# Side-chain swaps in a minibinder against a RelE/ParE family toxin

The target is a type II toxin-antitoxin system RelE/ParE family toxin from Methanobacteriaceae.

Target sequence: MAYKIIIQPALKDKFDKLEHTNYKEYKMLSKKLEEMATHATIPLNHRKLFNEFEKPLLGYKWIEINDKILIFKLDQSKEVIHLYDYMPQKDIFRFKP

Starting binder sequence: GEISDEERAKRVVKRLEKQAKELEKLREKFEKKAKRGPLSRRDKRRIMKAIMRAGMNLMIFRKLAKKGEYKDVVEEIKSLLEDLAELVD

Structure prediction before any mutation:
């Protein structure tokens, strides 16, 4: 396994709820996280990420999962992916870094 | 980069002011269209792109600005984004 996934506590609560309310989506998300951890260097380099957009957002990356967005940071030196939030794309302006 | 956070915030707020005008037009257009029937997937994608772009600028501004700076434009953009997000539900 290439990278460890560390989930912010508030996001873990969301994932725990998702596992019970929409198991199909939870499984799809879990599979996506495994792909990210295994291919963290390659997929993240080919994504259009706003971490190159403005200096204050450096480090924040995101991926689209259907109508949702997963927001994370990559720590290459520790081989860790920090997951920050998972929300509908339409609600991106509500994200508080 | 030698540009201060204050100067960067001013640049972002100018973008937000321009975007507010564009978002108002987009909201008016698609609110009218939505009264006649469900919006198409293409329409929702156009709205989503506008939400993402303006939402990212708002996040940048919140990181750069002192609390309370440009309160009126920030509240205007938030209100427009809330209205637009309702259209893509």
């Amino acid at each position: 396994m290439a990278y460890k996934i560390i989930i912010q506590p508030a996001l873990k609560d969301k994932f725990d709820k998702l596992e019970h309310t929409n198991y199909k989506e939870y499984k799809m998300l879990s599979k996506k996280l495994e792909e990210m951890a295994t291919h963290a260097t390659i997929p993240l380099n080919h994504r259009k990420l706003f971490n190159e957009f403005e200096k204050p957002l450096l480090g924040y990356k995101w991926i689209e999962i259907n109508d949702k967005i997963l927001i994370f940071k990559l720590d290459q030196s520790k081989e860790v992916i920090h997951l920050y939030d998972y929300m509908p794309q339409k609600d991106i302006f509500r994200f508080k870094p | 980069g030698e540009i201060s956070d204050e100067e960067r915030a001013k640049r972002v707020v100018k973008r937000l002011e321009k975007q507010a005008k564009e978002l108002e037009k987009l909201r008016e257009k698609f609110e009218k269209k939505a009264k006649r029937g469900p919006l198409s997937r293409r329409d929702k994608r156009r709205i989503m792109k506008a939400i993402m772009r303006a939402g990212m600028n708002l996040m940048i501004f919140r990181k750069l600005a002192k609390k309370g700076e440009y309160k009126d434009v920030v509240e205007e953009i938030k209100s427009l984004l809330e209205d637009l997000a309702e259209l893509v539900d």

All structures and binding effects described here are computed predictions, not experimental measurements.

## 1. K63A

The swap K63A, in helix 2 of the binder, is predicted to improve binding over the starting design. Lysine rests against P56 in a target loop, whereas alanine touches both P56 and L57. Nearby, binder L58 gains target F93, and binder M59 replaces I60 against target F53. A small nonpolar side chain may let the helix settle more snugly against this loop. K63A is carried forward.

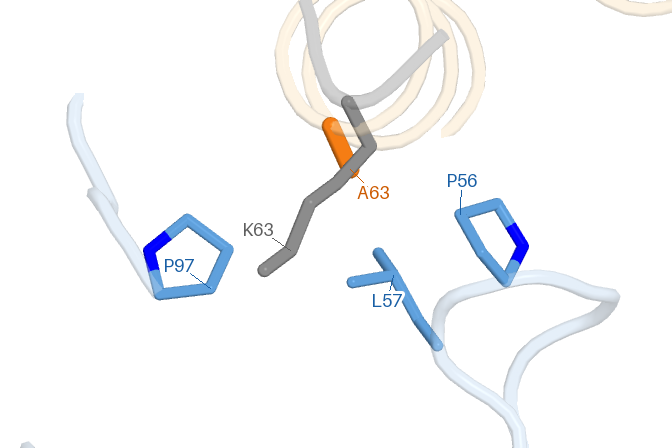
K63A beside target P56, L57 and P97, with the old side chain gray, the new one orange and target residues blue. Throughout, dashed lines are the polar contacts of just the one model drawn; the text follows the consensus of the predictions, so the two can differ.

## 2. G55M

With G55M in helix 2, predicted binding is greatly reduced relative to the best design so far. Glycine only grazes target I92 and F93, and the methionine variant cannot be placed on the target reliably. Glycine lets a backbone approach another surface closely, so its sparse contact may signal a tight space rather than a cavity to fill. G55 stays.

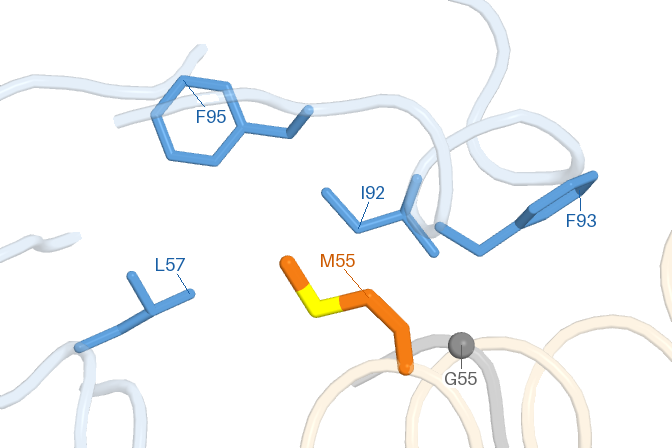
G55M with target L57, I92, F93 and F95.

## 3. I60N and D89A

The variant combining I60N in helix 2 with D89A at the binder's C terminus is predicted to bind worse. Isoleucine lies against target E54, while asparagine touches target P56 and hydrogen bonds to the backbone of K55. Alanine gives up the aspartate's packing and salt bridge with target K90. The new hydrogen bond apparently does not repay these losses, although the cost cannot be assigned to either swap. Neither is kept.

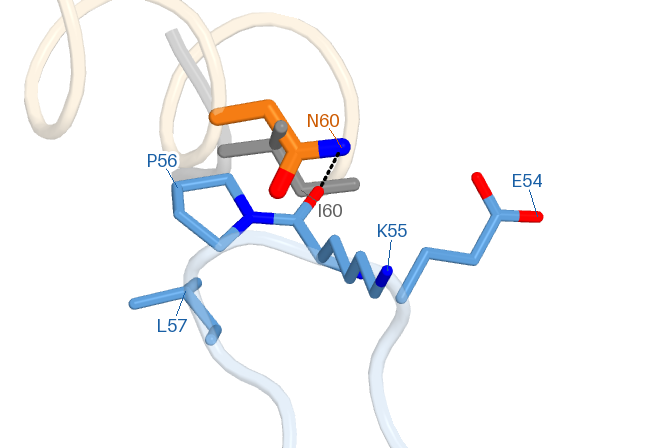
I60N along the target loop from E54 to L57.

## 4. I60P

I60P is predicted to be deleterious. Contact at this position moves from target E54 to L57. Despite gains elsewhere, binder R15 loses its salt bridge to target E54, and binder L58 leaves target F93. Proline lacks the amide hydrogen needed for regular helical bonding, so distortion of helix 2 could explain these scattered changes. I60 is retained.

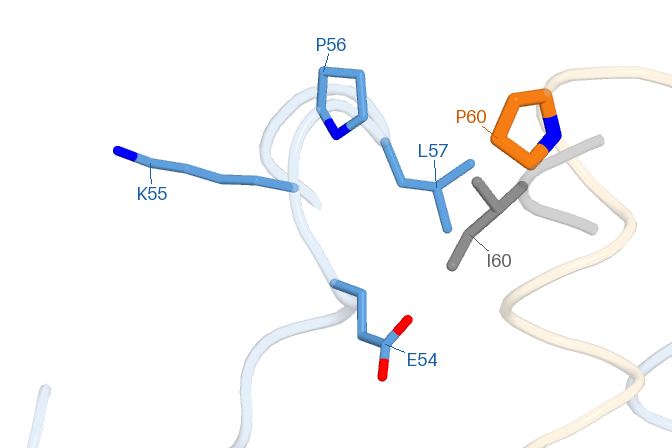
I60P beside target E54, K55, P56 and L57.

## 5. D89Q

Predicted binding is essentially unchanged by D89Q. Glutamine still lies against target K90 but, being uncharged, forms no salt bridge, and binder L58 loses contact with target F93. The terminal ion pair therefore seems to contribute little, as is common where a flexible chain end is exposed to water. The best design so far keeps D89.

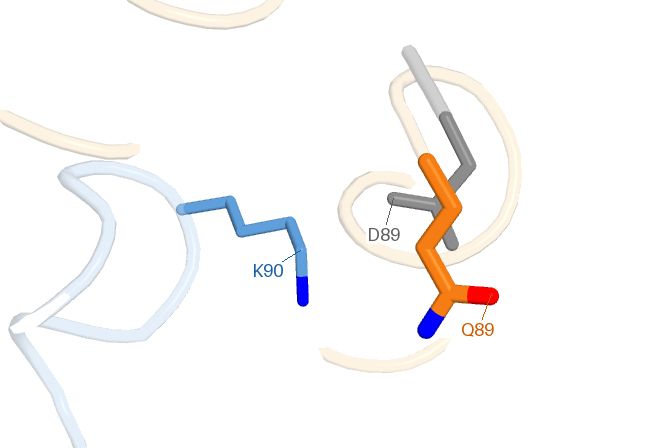
D89Q next to target K90.

## 6. M48Y and I60R

Together, the helix 2 swaps M48Y and I60R are predicted to be severely damaging. Beforehand, M48 meets target Q89 and K90, and I60 meets target E54. Afterward, the modelled complex is too uncertain to interpret. Arginine might seem a natural partner for that glutamate, but its length, the rigid tyrosine ring or both may be hard to accommodate. Both swaps are dropped.

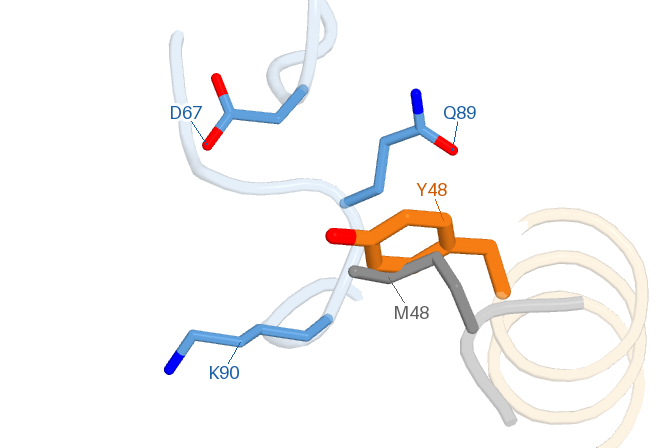
M48Y with target D67, Q89 and K90.

## 7. R15H and A63V

A variant with R15H in helix 1 and A63V in helix 2 scores below the best design so far. Arginine's salt bridge to target E54 gives way to a histidine contact with target F53. Valine only brushes target P56, where alanine meets both P56 and L57. Binder M56 and M59 also lose target F53, though binder F61 gains it. Lost charge pairing and crowding by the branched valine are both plausible causes, and neither swap is adopted.

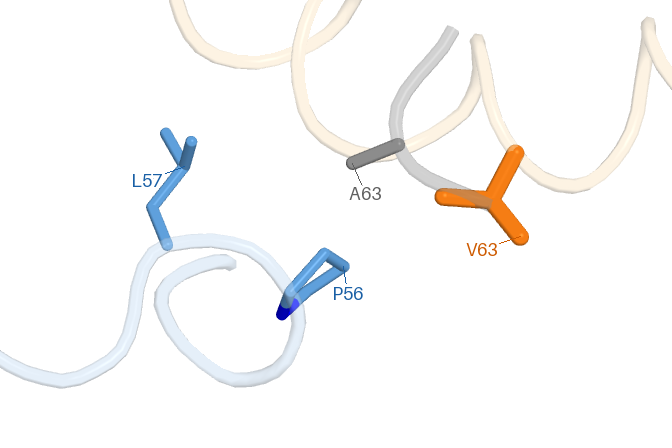
A63V beside target P56 and L57.

## 8. M56F

M56F, in helix 2, is predicted to be neutral. Methionine touches target F53 and W62, and phenylalanine keeps both while reaching target I69 and I92. This hydrophobic patch appears to have room for a ring, but the contacts do not explain why the wider reach brings no benefit. The swap is not carried forward.

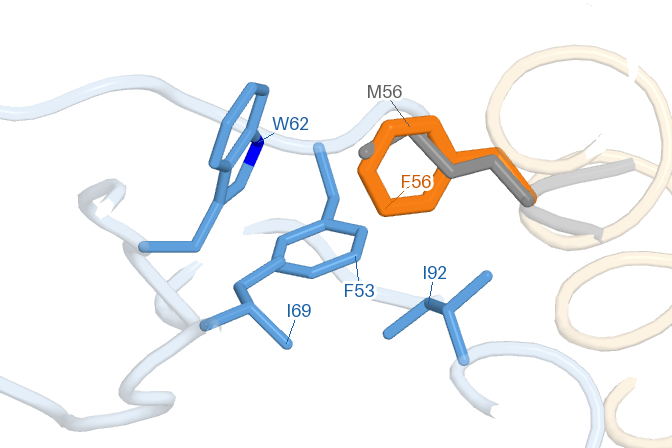
M56F among target F53, W62, I69 and I92.

## 9. M48W

The M48W variant is predicted to bind worse than the best design so far. Methionine lies along target Q89 and K90, whereas tryptophan leaves both for target D67. A flexible chain probably follows the aliphatic stems of glutamine and lysine better than a broad ring can, which would also fit the result for the pair containing M48Y. M48 stays.

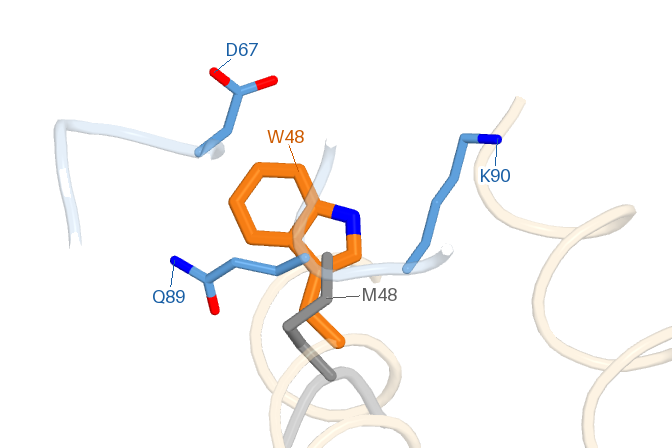
M48W near target D67, Q89 and K90.

## 10. M59W

Predicted binding is reduced by M59W in helix 2. Methionine nestles among target F53, L57, I92 and F95. Tryptophan keeps L57 and F95, adds P97 and hydrogen bonds to the F95 backbone, but loses F53 and I92. Target F93 also loses its contact with binder L58 and its backbone hydrogen bond with binder R62. The indole may be too bulky to sit in the patch without displacing its neighbors, and it is not kept.

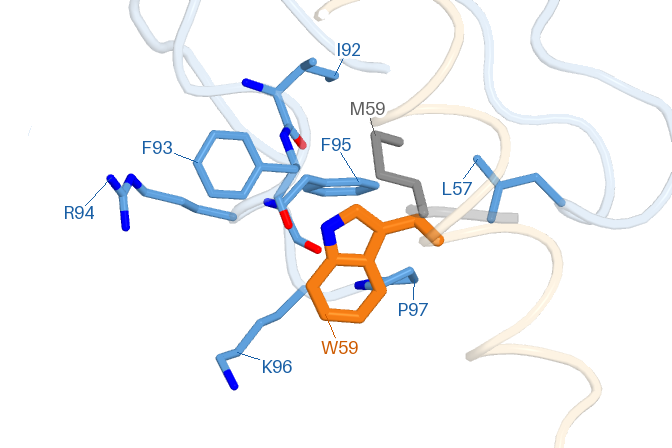
M59W with target L57 and the stretch from I92 to P97.

## 11. G55L

G55L is predicted to be strongly deleterious. As with methionine, the light touch of glycine on target I92 and F93 gives way to a complex with no dependable arrangement. Since both a linear and a branched hydrophobic side chain fare badly, lack of room is the likely cause. Glycine is retained.

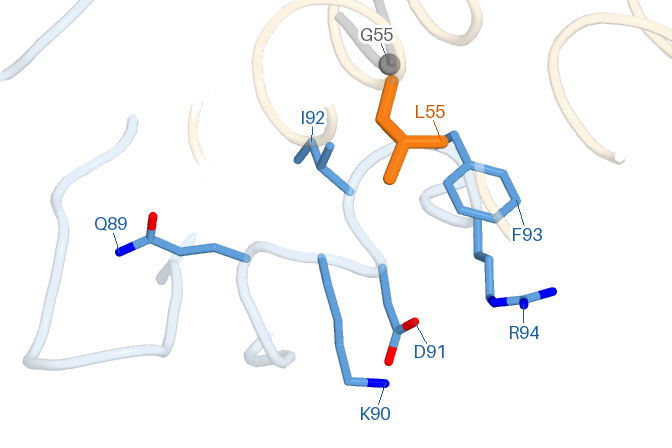
G55L, superimposed on the earlier design's pose, beside target Q89 through R94.

## 12. R15Y

The R15Y variant scores below the best design so far. Tyrosine lies against target F53 and forfeits the salt bridge to target E54. Amid other shifts, binder M59 loses target F53 and binder I60 loses target E54. The pattern resembles that of the variant containing R15H, suggesting that this position serves better by pairing with the glutamate than by competing with helix 2 for the phenylalanine. R15 stays.

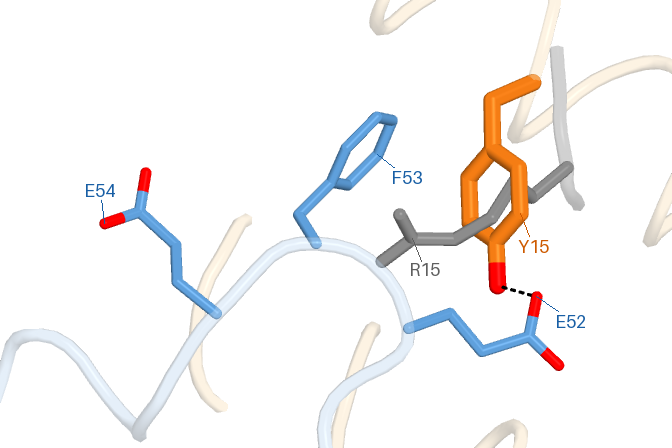
R15Y beside target E52, F53 and E54.

## 13. M59L

M59L is predicted to be beneficial. Leucine keeps target I92 and F95 and adds F93, while giving up F53 and L57. Binder E82 also stops touching target F93. The gain is thus not a matter of more contacts. Leucine favors helices and has less flexibility to lose than methionine, so it may fill this hydrophobic site at lower cost, without the bulk of tryptophan. M59L joins K63A in the best design so far.

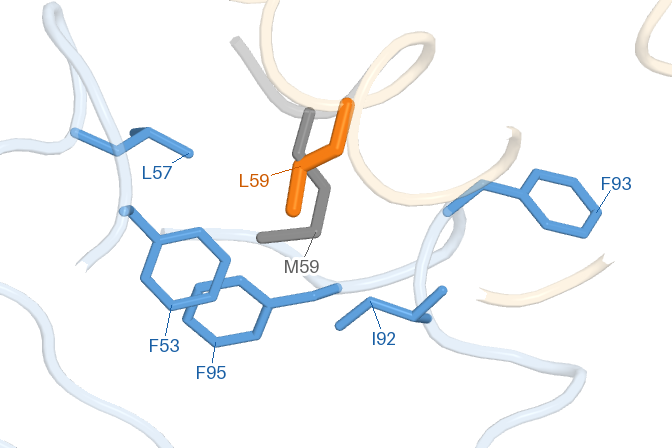
M59L among target F53, L57, I92, F93 and F95.

## 14. L59S and D89E

With L59S and D89E, the design is predicted to bind far worse. Serine replaces leucine's packing against target I92, F93 and F95 with hydrogen bonds to the I92 and F95 backbone. Binder R15 loses its salt bridge, and binder A63 shifts from target P56 to P97. Because glutamate preserves the aspartate's interactions with target K90, lost hydrophobic burial at binder position 59 is the likelier cause, though the pair does not isolate it. Both swaps are discarded.

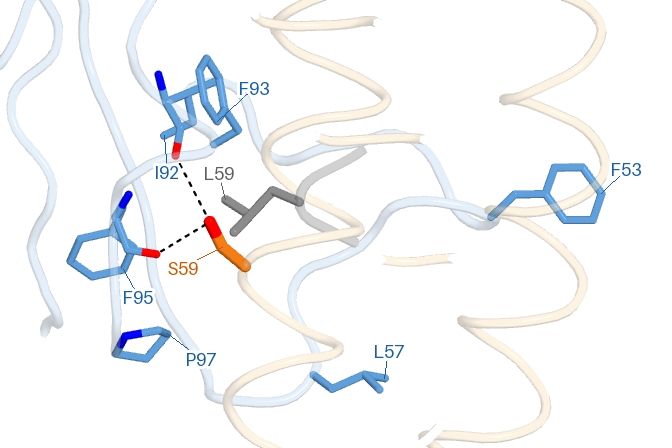
L59S with target F53, L57, I92, F93, F95 and P97.

## 15. I51D and M52N

Predicted binding falls sharply with I51D and M52N, adjacent swaps in helix 2. I51 rests on target K90, and M52 reaches target W62, I69, Q89 and I92. The variant yields no trustworthy bound structure. Aspartate could in principle pair with the lysine, but removing so much nonpolar surface probably outweighs any such attraction. The separate effects are unknown, and neither swap is kept.

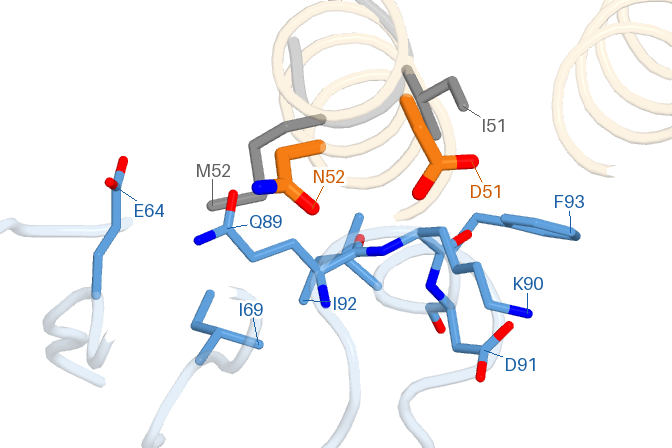
M52N and I51D, superimposed on the earlier design's pose, near target E64, I69 and Q89 through F93.

## 16. M56I and E82R

The combination of M56I in helix 2 and E82R in helix 3 is predicted to be advantageous. Isoleucine touches target F53, W62 and I92, as methionine does in the best design so far. Arginine gives up the glutamate's salt bridge to target R94 and finds no lasting partner on the target. Binder L59 gains target F53, while binder L81 loses target F93. Better seating of helix 2 is possible, but the contacts offer no clear explanation, and neither swap can be credited alone. Both are carried forward.

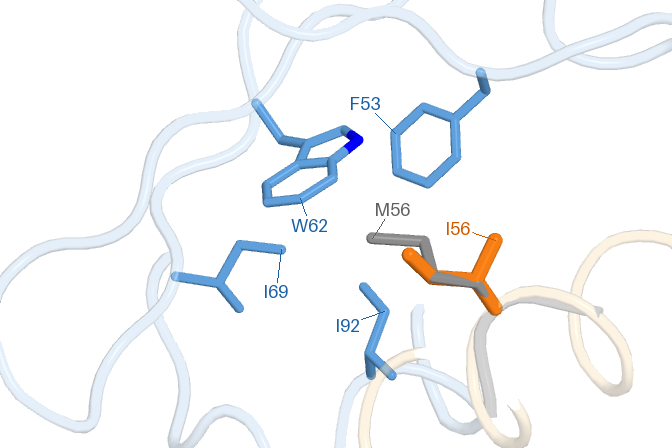
M56I among target F53, W62, I69 and I92.

## The final design and what the target favors

The best design overall carries M56I, M59L, K63A and E82R. It is predicted to bind far better than the starting design, and its interface is modelled with confidence.

Final binder sequence: GEISDEERAKRVVKRLEKQAKELEKLREKFEKKAKRGPLSRRDKRRIMKAIMRAGINLLIFRALAKKGEYKDVVEEIKSLLRDLAELVD

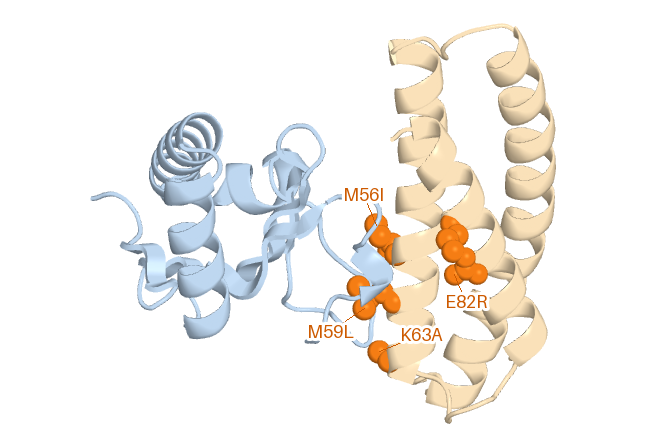
The final complex, with the target pale blue, the binder pale orange and side chains that differ from the start as orange spheres.

The predictions favor a nonpolar face on binder helix 2, with each side chain sized to its site. Binder M52 and I56 together cover target F53, W62, I69 and I92, and phenylalanine is tolerated at position 56. At binder position 59, which faces target F53, L57, I92 and F95 in the final model, leucine is preferred to methionine, and methionine to tryptophan. Binder M48 and I51 lie along target K90, and binder I60 lies against target E54 and L57. Small residues are favored where the helix seems to pass closest, with glycine at binder position 55 and alanine at 63.

Around this face, the final model has binder R15 paired with target E54 and binder R62 hydrogen bonded to the backbone of target F93 and F95, although no swap tests R62. The salt bridges from binder positions 82 and 89 appear dispensable.

The predictions disfavor large side chains at binder position 55, tryptophan at 48 or 59, proline at 60 and a ring in place of R15. On the evidence of paired swaps only, they also argue against polar residues at 51, 52, 59 and 60, even where these offer new hydrogen bonds.